The starting design is a 123-residue nanobody (VHH), modelled against an aromatic ring hydroxylating enzyme from the Rhizobium/Agrobacterium group, where it sits across a set of strands and a neighbouring helix.

Target sequence: MPNTSEQTDLIKQVRQQLSMVIDPEIGRSVVDMGLIYRIEADQAGDMYISMTTTTKGCPASTFLKEAIQACAASVAGVKSVEVELTYDPPWNPAMMTP

Starting nanobody: DVQLVESGGGLVQPGGSLRLSCVASGFTISRYAMGWVRQAPGKGLEWVSDILVRGFTNYADSVKGRFAISRDNAKNTLYLQMNRLKPEDTAVYYCARHSGEDVGRGDMDYDIAGQGTQVTVSS

Folding the sequences together gives this model.
């Protein structure tokens, strides 16, 4: 494996913390559900998270987006968080962890 | 079928500038985090810079303020503008595509790299 940077370690910590955010429809974490598509960070600690929901127009989408933002923002070293909800690609059950 | 081809290297005097290009084929560059790494003679790989999917740019401390990474999505091409070059910048420069979606500063988890282009900074 290539070397991992300090910012990559921050991203791993954020993804680990996001395991605390539970999809209210399924009762599993957003991470286990495969709802977190991408986490990126710059040198200053500004963070971008791409996420989805199981169906377009899900009533829980605003709750999940806000919960993901708040959870990521709570991690030491994160300066700001931008969360984008996307359906490209659309979610499917194969994205869940066993 | 997936390929990265670097160009733009050469011999330049200290203080000079070069622009490296990296043309991608077989995939859309804007859908991946992309980076530059370099290898000086007798040394290991050194991370230089990344441009992330969202558009964040990150630089190694040794090049910050002198180098600028960019991409032209219409041309499917990654660039590295190198200014105020120093003899310490002498290396083979490789462009590379990140394998994963979680990308931060200095991440070198690449799945595809080019053949490299030689940059030599010498008086």
């Amino acid at each position: 494996m290539p070397n991992t940077s300090e910012q990559t370690d921050l991203i791993k910590q954020v993804r680990q913390q996001l395991s605390m955010v539970i999809d209210p429809e399924i009762g599993r974490s957003v991470v286990d559900m495969g709802l977190i598509y991408r986490i990126e960070a710059d040198q200053a600690g500004d963070m971008y998270i791409s996420m989805t929901t199981t169906t377009k127009g899900c009533p829980a989408s605003t709750f999940l987006k806000e919960a993901i933002q708040a959870c990521a923002a709570s991690v030491a070293g994160v300066k700001s968080v931008e969360v984008e909800l996307t359906y490209d690609p659309p979610w499917n059950p194969a994205m869940m962890t066993p | 079928d997936v390929q990265l081809v670097e160009s733009g290297g050469g011999l330049v005097q200290p203080g000079g500038s070069l622009r490296l290009s990296c043309v991608a084929s077989g995939f859309t560059i804007s859908r991946y985090a992309m980076g530059w790494v370099r290898q000086a003679p007798g040394k290991g790989l050194e991370w230089v810079s990344d441009i992330l999917v969202r558009g964040f740019t990150n630089y190694a401390d040794s090049v910050k303020g002198r180098f600028a990474i960019s991409r032209d999505n219409a041309k499917n091409t990654l660039y590295l503008q190198m200014n105020r070059l120093k003899p310490e910048d002498t290396a083979v420069y490789y462009c590379a595509r990140h394998s994963g979606e979680d990308v931060g500063r200095g991440d070198m988890d690449y799945d595809i790299a080019g053949q490299g282009t030689q940059v030599t900074v010498s008086s």

Residues are numbered sequentially along each chain, not by an antibody scheme. The binder's CDR2 lies on the strands, with Leu52, Val53 and Arg54 around the target's Glu40 and Phe56 spread over the adjoining surface. In CDR3, Asp102 forms a salt bridge with the target's Arg15, and Val103 pairs its backbone with the target's Ile39 and Ala41. All structures and binding effects here are computed, not measured. Each round mutates the best design so far, called the incumbent.

Round 1 makes R105K, after which the target is predicted to be bound better than by the starting design. The binder's Arg105 rests against the target's Gln43 and makes a backbone hydrogen bond to Ser5. Lysine keeps both and also reaches the target's Gln7, so the slimmer cation may fit more easily beside the helix. R105K is carried forward.

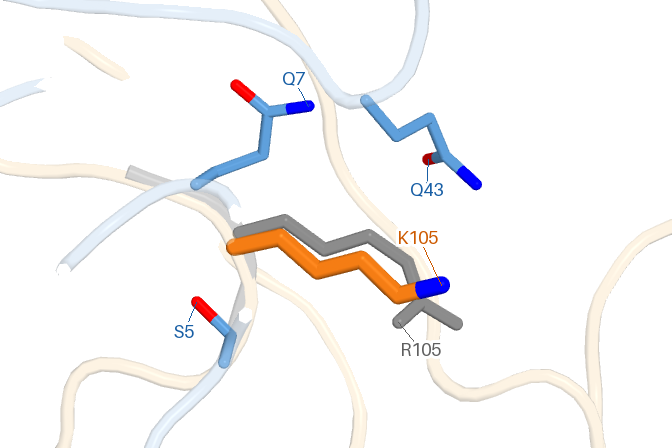
R105K is shown with the target's Ser5, Gln7 and Gln43, the old side chain in gray, the new one in orange and target residues in blue. Each close-up shows one of several predicted models, with close polar atoms joined by dashes; the text counts only contacts that most of the models share.

For the D102G variant of round 2, predicted binding deteriorates sharply. Besides pairing with the target's Arg15, Asp102 contacts its Ile11 and Ile39 and hydrogen bonds to the Ile39 backbone. Glycine has no side chain for these jobs, and the variant cannot be placed reliably on the target, which suggests that the aspartate anchors CDR3.

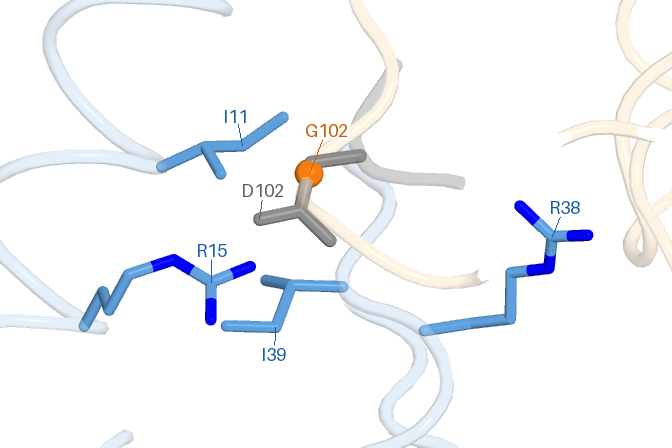
D102G is shown with the target's Ile11, Arg15, Arg38 and Ile39.

With F56S and D107Q introduced in round 3, computed affinity falls steeply. The binder's Phe56 covers the target's Glu40, Ala41, Asp42, Asp46, Met47 and Tyr48, whereas serine only grazes Asp42. Binder residue 107 skims the target's Thr8 either way, and Val53 gains packing against the target's Glu40. Lost coverage is a plausible cause, but the two mutations cannot be separated, and neither is kept.

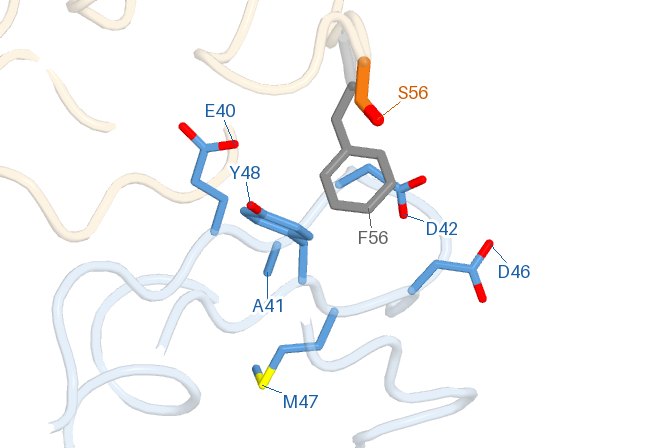
F56S is shown with the target's Glu40 to Asp42 and Asp46 to Tyr48.

In round 4, V53F and E101K make a binder that is expected to bind better. Phe53 retains valine's packing on the target's Arg38 and its backbone hydrogen bond to Glu40, and extends to Tyr48. Lys101 still lies against the target's Arg38, but loses glutamate's backbone hydrogen bond to it and brings like charges together. The added aromatic contact may outweigh that repulsion, although neither mutation is tested alone. Both enter the incumbent.

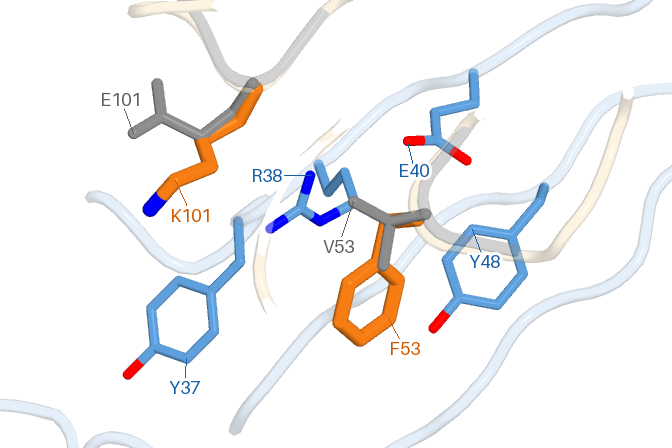
V53F and E101K are shown with the target's Tyr37, Arg38, Glu40 and Tyr48.

Round 5 combines R31E and G104P, which are estimated to diminish binding greatly. The binder's Arg31 has a salt bridge to the target's Asp88 and a backbone hydrogen bond to Arg38; glutamate loses both. Gly104 lies lightly against the target's helix and Ala41, while proline presses on its Asp9. Elsewhere, Val103 loses its backbone pairing and Asn58 its packing on the target's Asp42. Either charge reversal or a proline-distorted loop could be responsible.

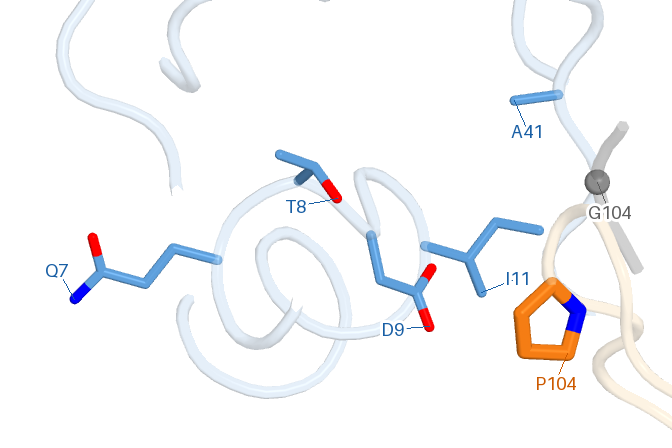
G104P is shown with the target's Gln7, Thr8, Asp9, Ile11 and Ala41.

In the modelled complex, the R31K variant of round 6 binds about as favorably as the incumbent. Lysine preserves the backbone hydrogen bond to the target's Arg38 but not the salt bridge to Asp88, so that bridge appears dispensable. Arg31 stays.

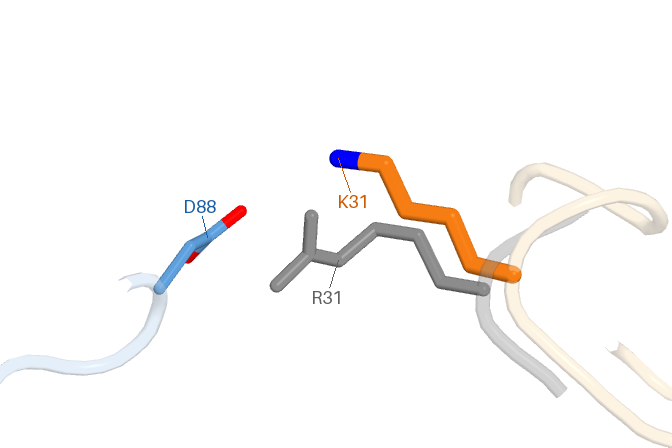
R31K is shown with the target's Asp88.

Following F56L in round 7, the target is predicted to be bound about as well as by the incumbent. Leucine holds on to the target's Ala41, Asp42 and Asp46 while giving up Glu40, Met47 and Tyr48. A smaller hydrophobic group seems sufficient, but brings no gain, and Phe56 remains.

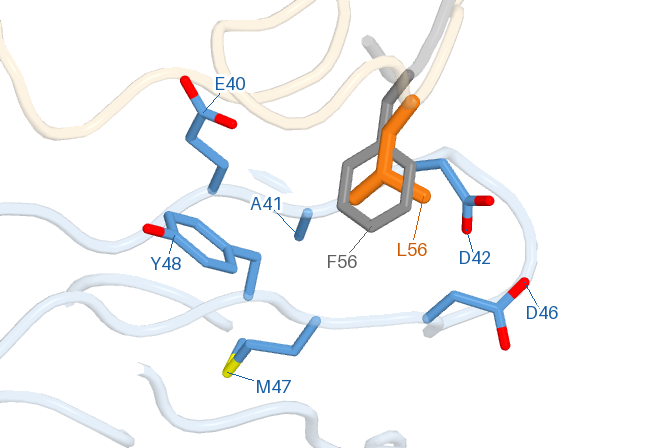
F56L is shown with the target's Glu40 to Asp42 and Asp46 to Tyr48.

For round 8's F56K variant, modelled binding becomes much worse. Lysine forms salt bridges with the target's Asp42 and Asp46, but of the ring's broad packing only the Asp42 contact survives. Although this patch is acidic, it seems to reward nonpolar coverage over charge pairing, perhaps because charged groups are costly to strip of water.

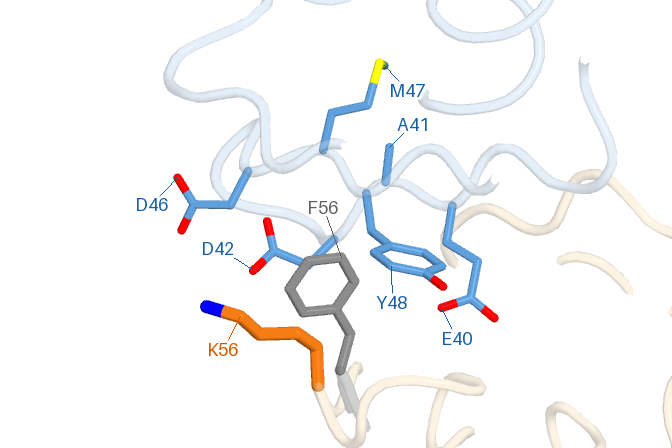
F56K is shown with target residues including Asp42, Asp46 and Tyr48.

With F53S and K101T in round 9, predicted affinity drops far below the incumbent's. Ser53 adds a hydrogen bond to the target's Glu40 but loses its Tyr48. Thr101 removes the like charge beside the target's Arg38 and hydrogen bonds to the backbones of its Tyr37 and Ile39. The new polar bonds may fail to repay the lost aromatic packing, though the effect of each mutation is unresolved. Both are dropped.

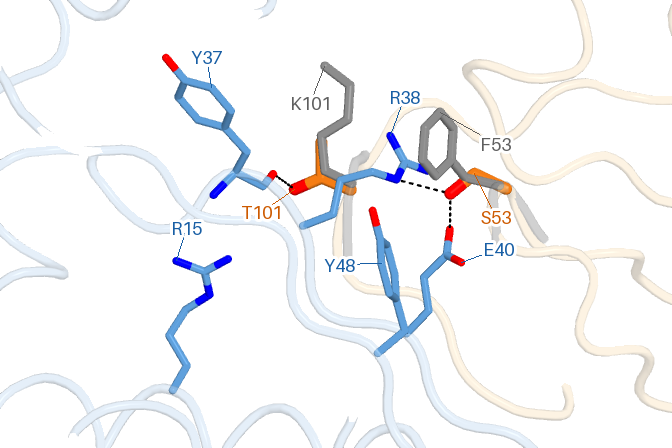
F53S and K101T are shown with the target's Arg15, Tyr37, Arg38, Glu40 and Tyr48.

In round 10, R54W leaves the binder's computed binding essentially unchanged. Tryptophan keeps arginine's backbone hydrogen bond to the target's Glu40 and its contact with Tyr48, and replaces the salt bridge to the target's Glu82 with packing. A positive charge looks unnecessary here, and the incumbent stands.

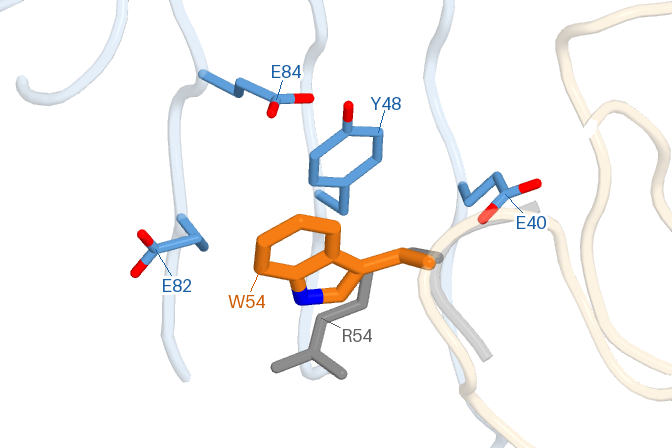
R54W is shown with the target's Glu40, Tyr48, Glu82 and Glu84.

Round 11 brings R54K, which is estimated to make little difference to binding. Lysine reproduces arginine's contacts with the target's Glu40, Tyr48 and Glu82, salt bridge included, as befits a conservative exchange. It is not adopted.

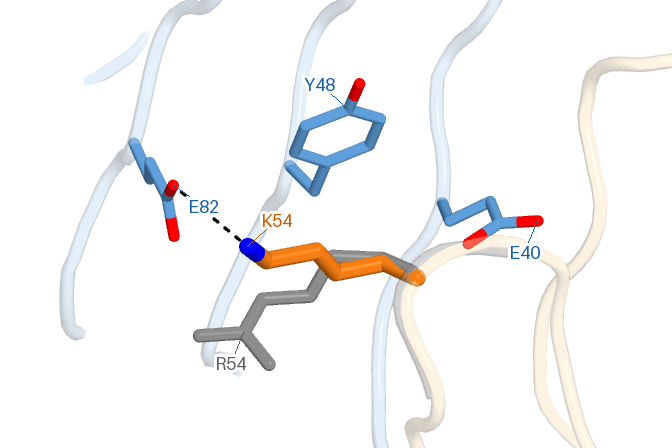
R54K is shown with the target's Glu40, Tyr48 and Glu82.

The F56M variant of round 12 binds about as favorably as the incumbent in the predicted complex. Methionine covers the target's Glu40, Ala41, Asp42 and Asp46, without the ring's reach to Met47 and Tyr48. As with leucine, this suggests that hydrophobic bulk matters more than aromaticity. Phe56 is retained.

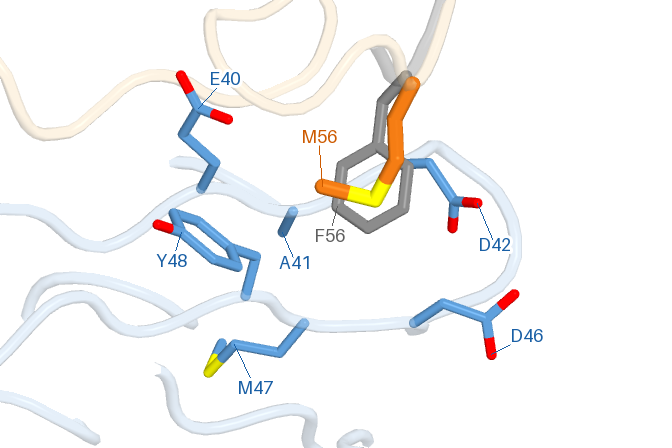
F56M is shown with the target's Glu40 to Asp42 and Asp46 to Tyr48.

Following L52A and F56L in round 13, the target is expected to be bound far worse than by the incumbent. The binder's Leu52 and Phe56 both lean on the target's Glu40, and the double mutant yields no trustworthy arrangement to compare. Since F56L alone is tolerated, the loss points to shortening Leu52, either in itself or together with the smaller residue at 56.

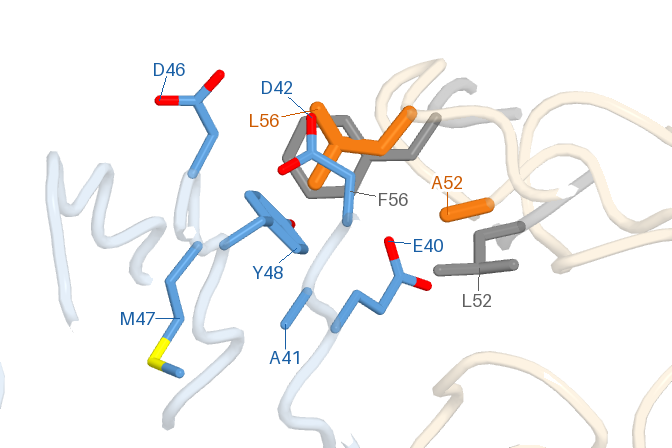
L52A and F56L are shown with the target's Glu40 to Asp42 and Asp46 to Tyr48.

For round 14's variant, K101M with D102F, computed binding deteriorates severely. Met101 stays against the target's Arg38, without the like charge, and gains a backbone hydrogen bond with its Ile39. Phe102 contacts the target's Arg15, Arg38 and Ile39, but forfeits aspartate's salt bridge, hydrogen bond and Ile11 contact. Loss of that polar anchor would agree with D102G, though K101M may contribute.

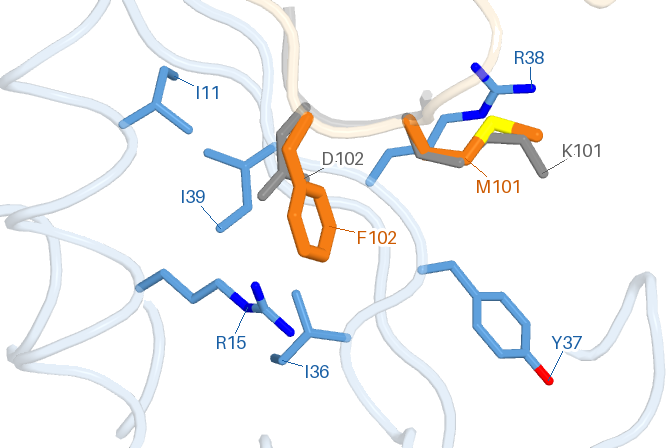
K101M and D102F are shown with the target's Ile11, Arg15 and Ile36 to Ile39.

With D107I introduced in round 15, predicted affinity falls a long way. The binder's Asp107 only brushes the target's Thr8, and isoleucine brushes Thr4 and Thr8, while the binder's Trp47 gains a contact with the target's Pro2. These contacts do not explain the loss. The result also cautions against blaming round 3 on F56S alone.

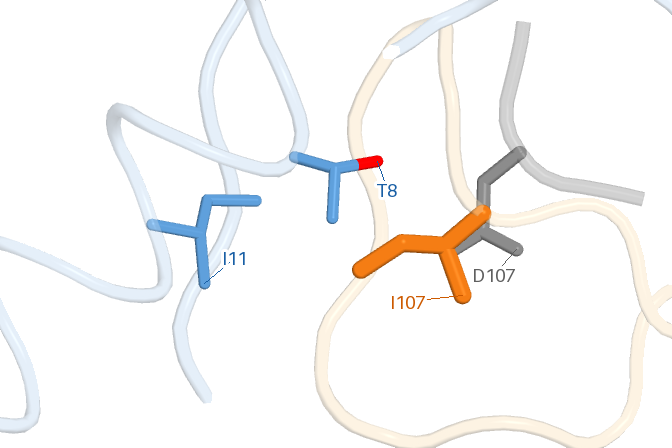
D107I is shown with the target's Thr8 and Ile11.

In round 16, K101W gives a binder predicted to bind much worse. Lys101 lies alongside the target's Arg38, whereas with tryptophan no dependable binding mode emerges. The large, rigid ring may not fit there, but no reliable contacts are available to confirm it.

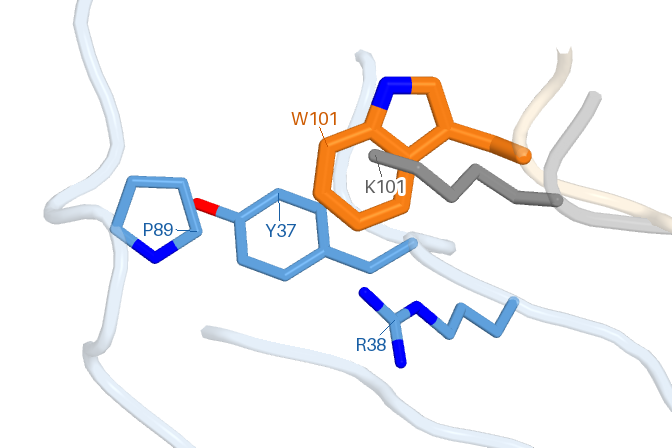
K101W is shown with the target's Tyr37, Arg38 and Pro89.

Round 17 makes R54S, which is estimated to boost binding. Serine gives up the salt bridge to the target's Glu82, keeps the Tyr48 contact and the backbone hydrogen bond to Glu40, and adds a further hydrogen bond to Glu40. Tryptophan and lysine lack that bond and bring no gain, so it is a likely source of the improvement. R54S joins the incumbent.

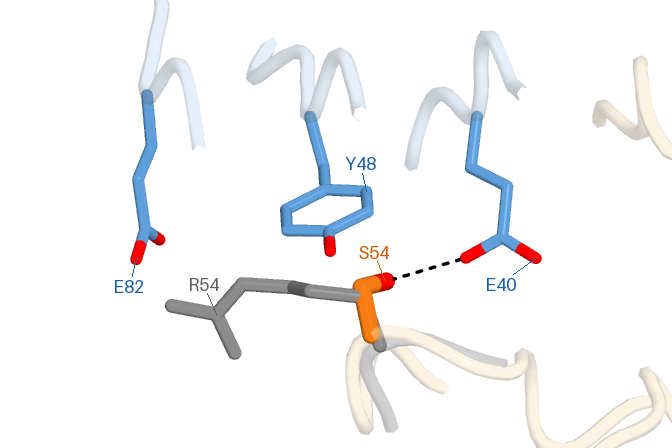
R54S is shown with the target's Glu40, Tyr48 and Glu82.

Round 18 repeats F56L, now alongside Ser54, and the modelled variant binds about as favorably as the incumbent. Leucine again narrows the ring's footprint to the target's Ala41, Asp42 and Asp46, and the binder's Asn58 loses its packing against the target's Gln43. Partial hydrophobic coverage again seems enough, and Phe56 stays.

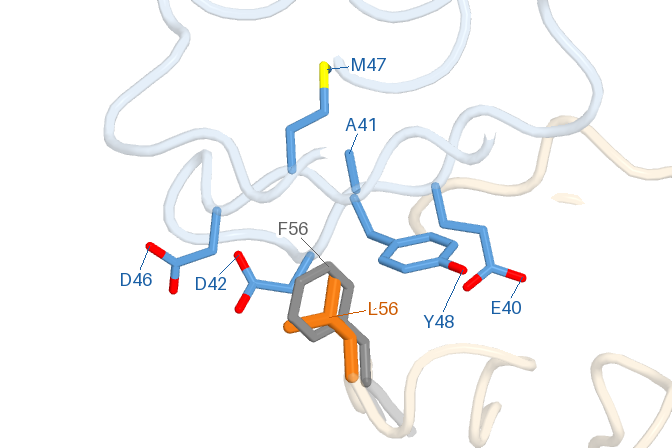
F56L is shown with the target's Glu40 to Asp42 and Asp46 to Tyr48.

The best design overall carries V53F, R54S, E101K and R105K. It is predicted to bind far better than the starting design, and its interface is modelled with confidence.

Final nanobody: DVQLVESGGGLVQPGGSLRLSCVASGFTISRYAMGWVRQAPGKGLEWVSDILFSGFTNYADSVKGRFAISRDNAKNTLYLQMNRLKPEDTAVYYCARHSGKDVGKGDMDYDIAGQGTQVTVSS

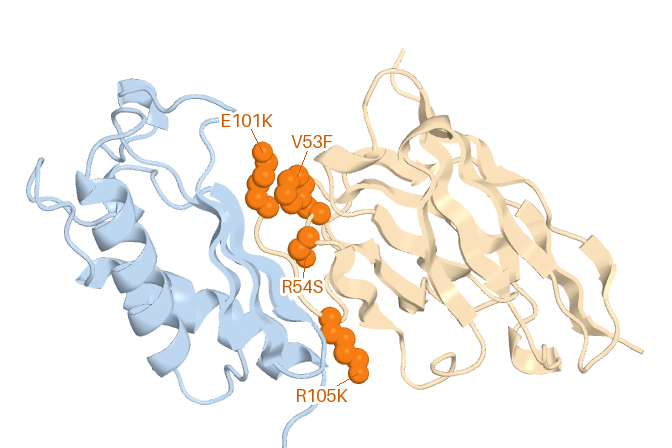
The whole final complex is shown with the target in pale blue, the binder in pale orange and side chains that differ from the start as orange spheres.

The predictions favor a binder that grips the target's Arg38 to Asp42 strand with both CDR2 and CDR3. In CDR2, they favor keeping Leu52 and a sizeable hydrophobic side chain at 56, where phenylalanine, leucine and methionine all serve. Serine is preferred at 54, hydrogen bonding to the target's Glu40. Phe53, which reaches the target's Tyr48, is supported as a pair with Lys101. In CDR3, they favor Asp102 facing the target's Arg15, intact backbone pairing at Val103, lysine at 105 and, for reasons the contacts leave unclear, Asp107.

Salt bridges to the target's Glu82 and Asp88 appear optional. On the binder, the predictions argue against lysine at 56, tryptophan at 101, isoleucine at 107 and removal of the carboxylate at 102. They also disfavor, on evidence from paired mutations only, glutamate at 31, proline at 104 and small side chains at 52, 53 or 56.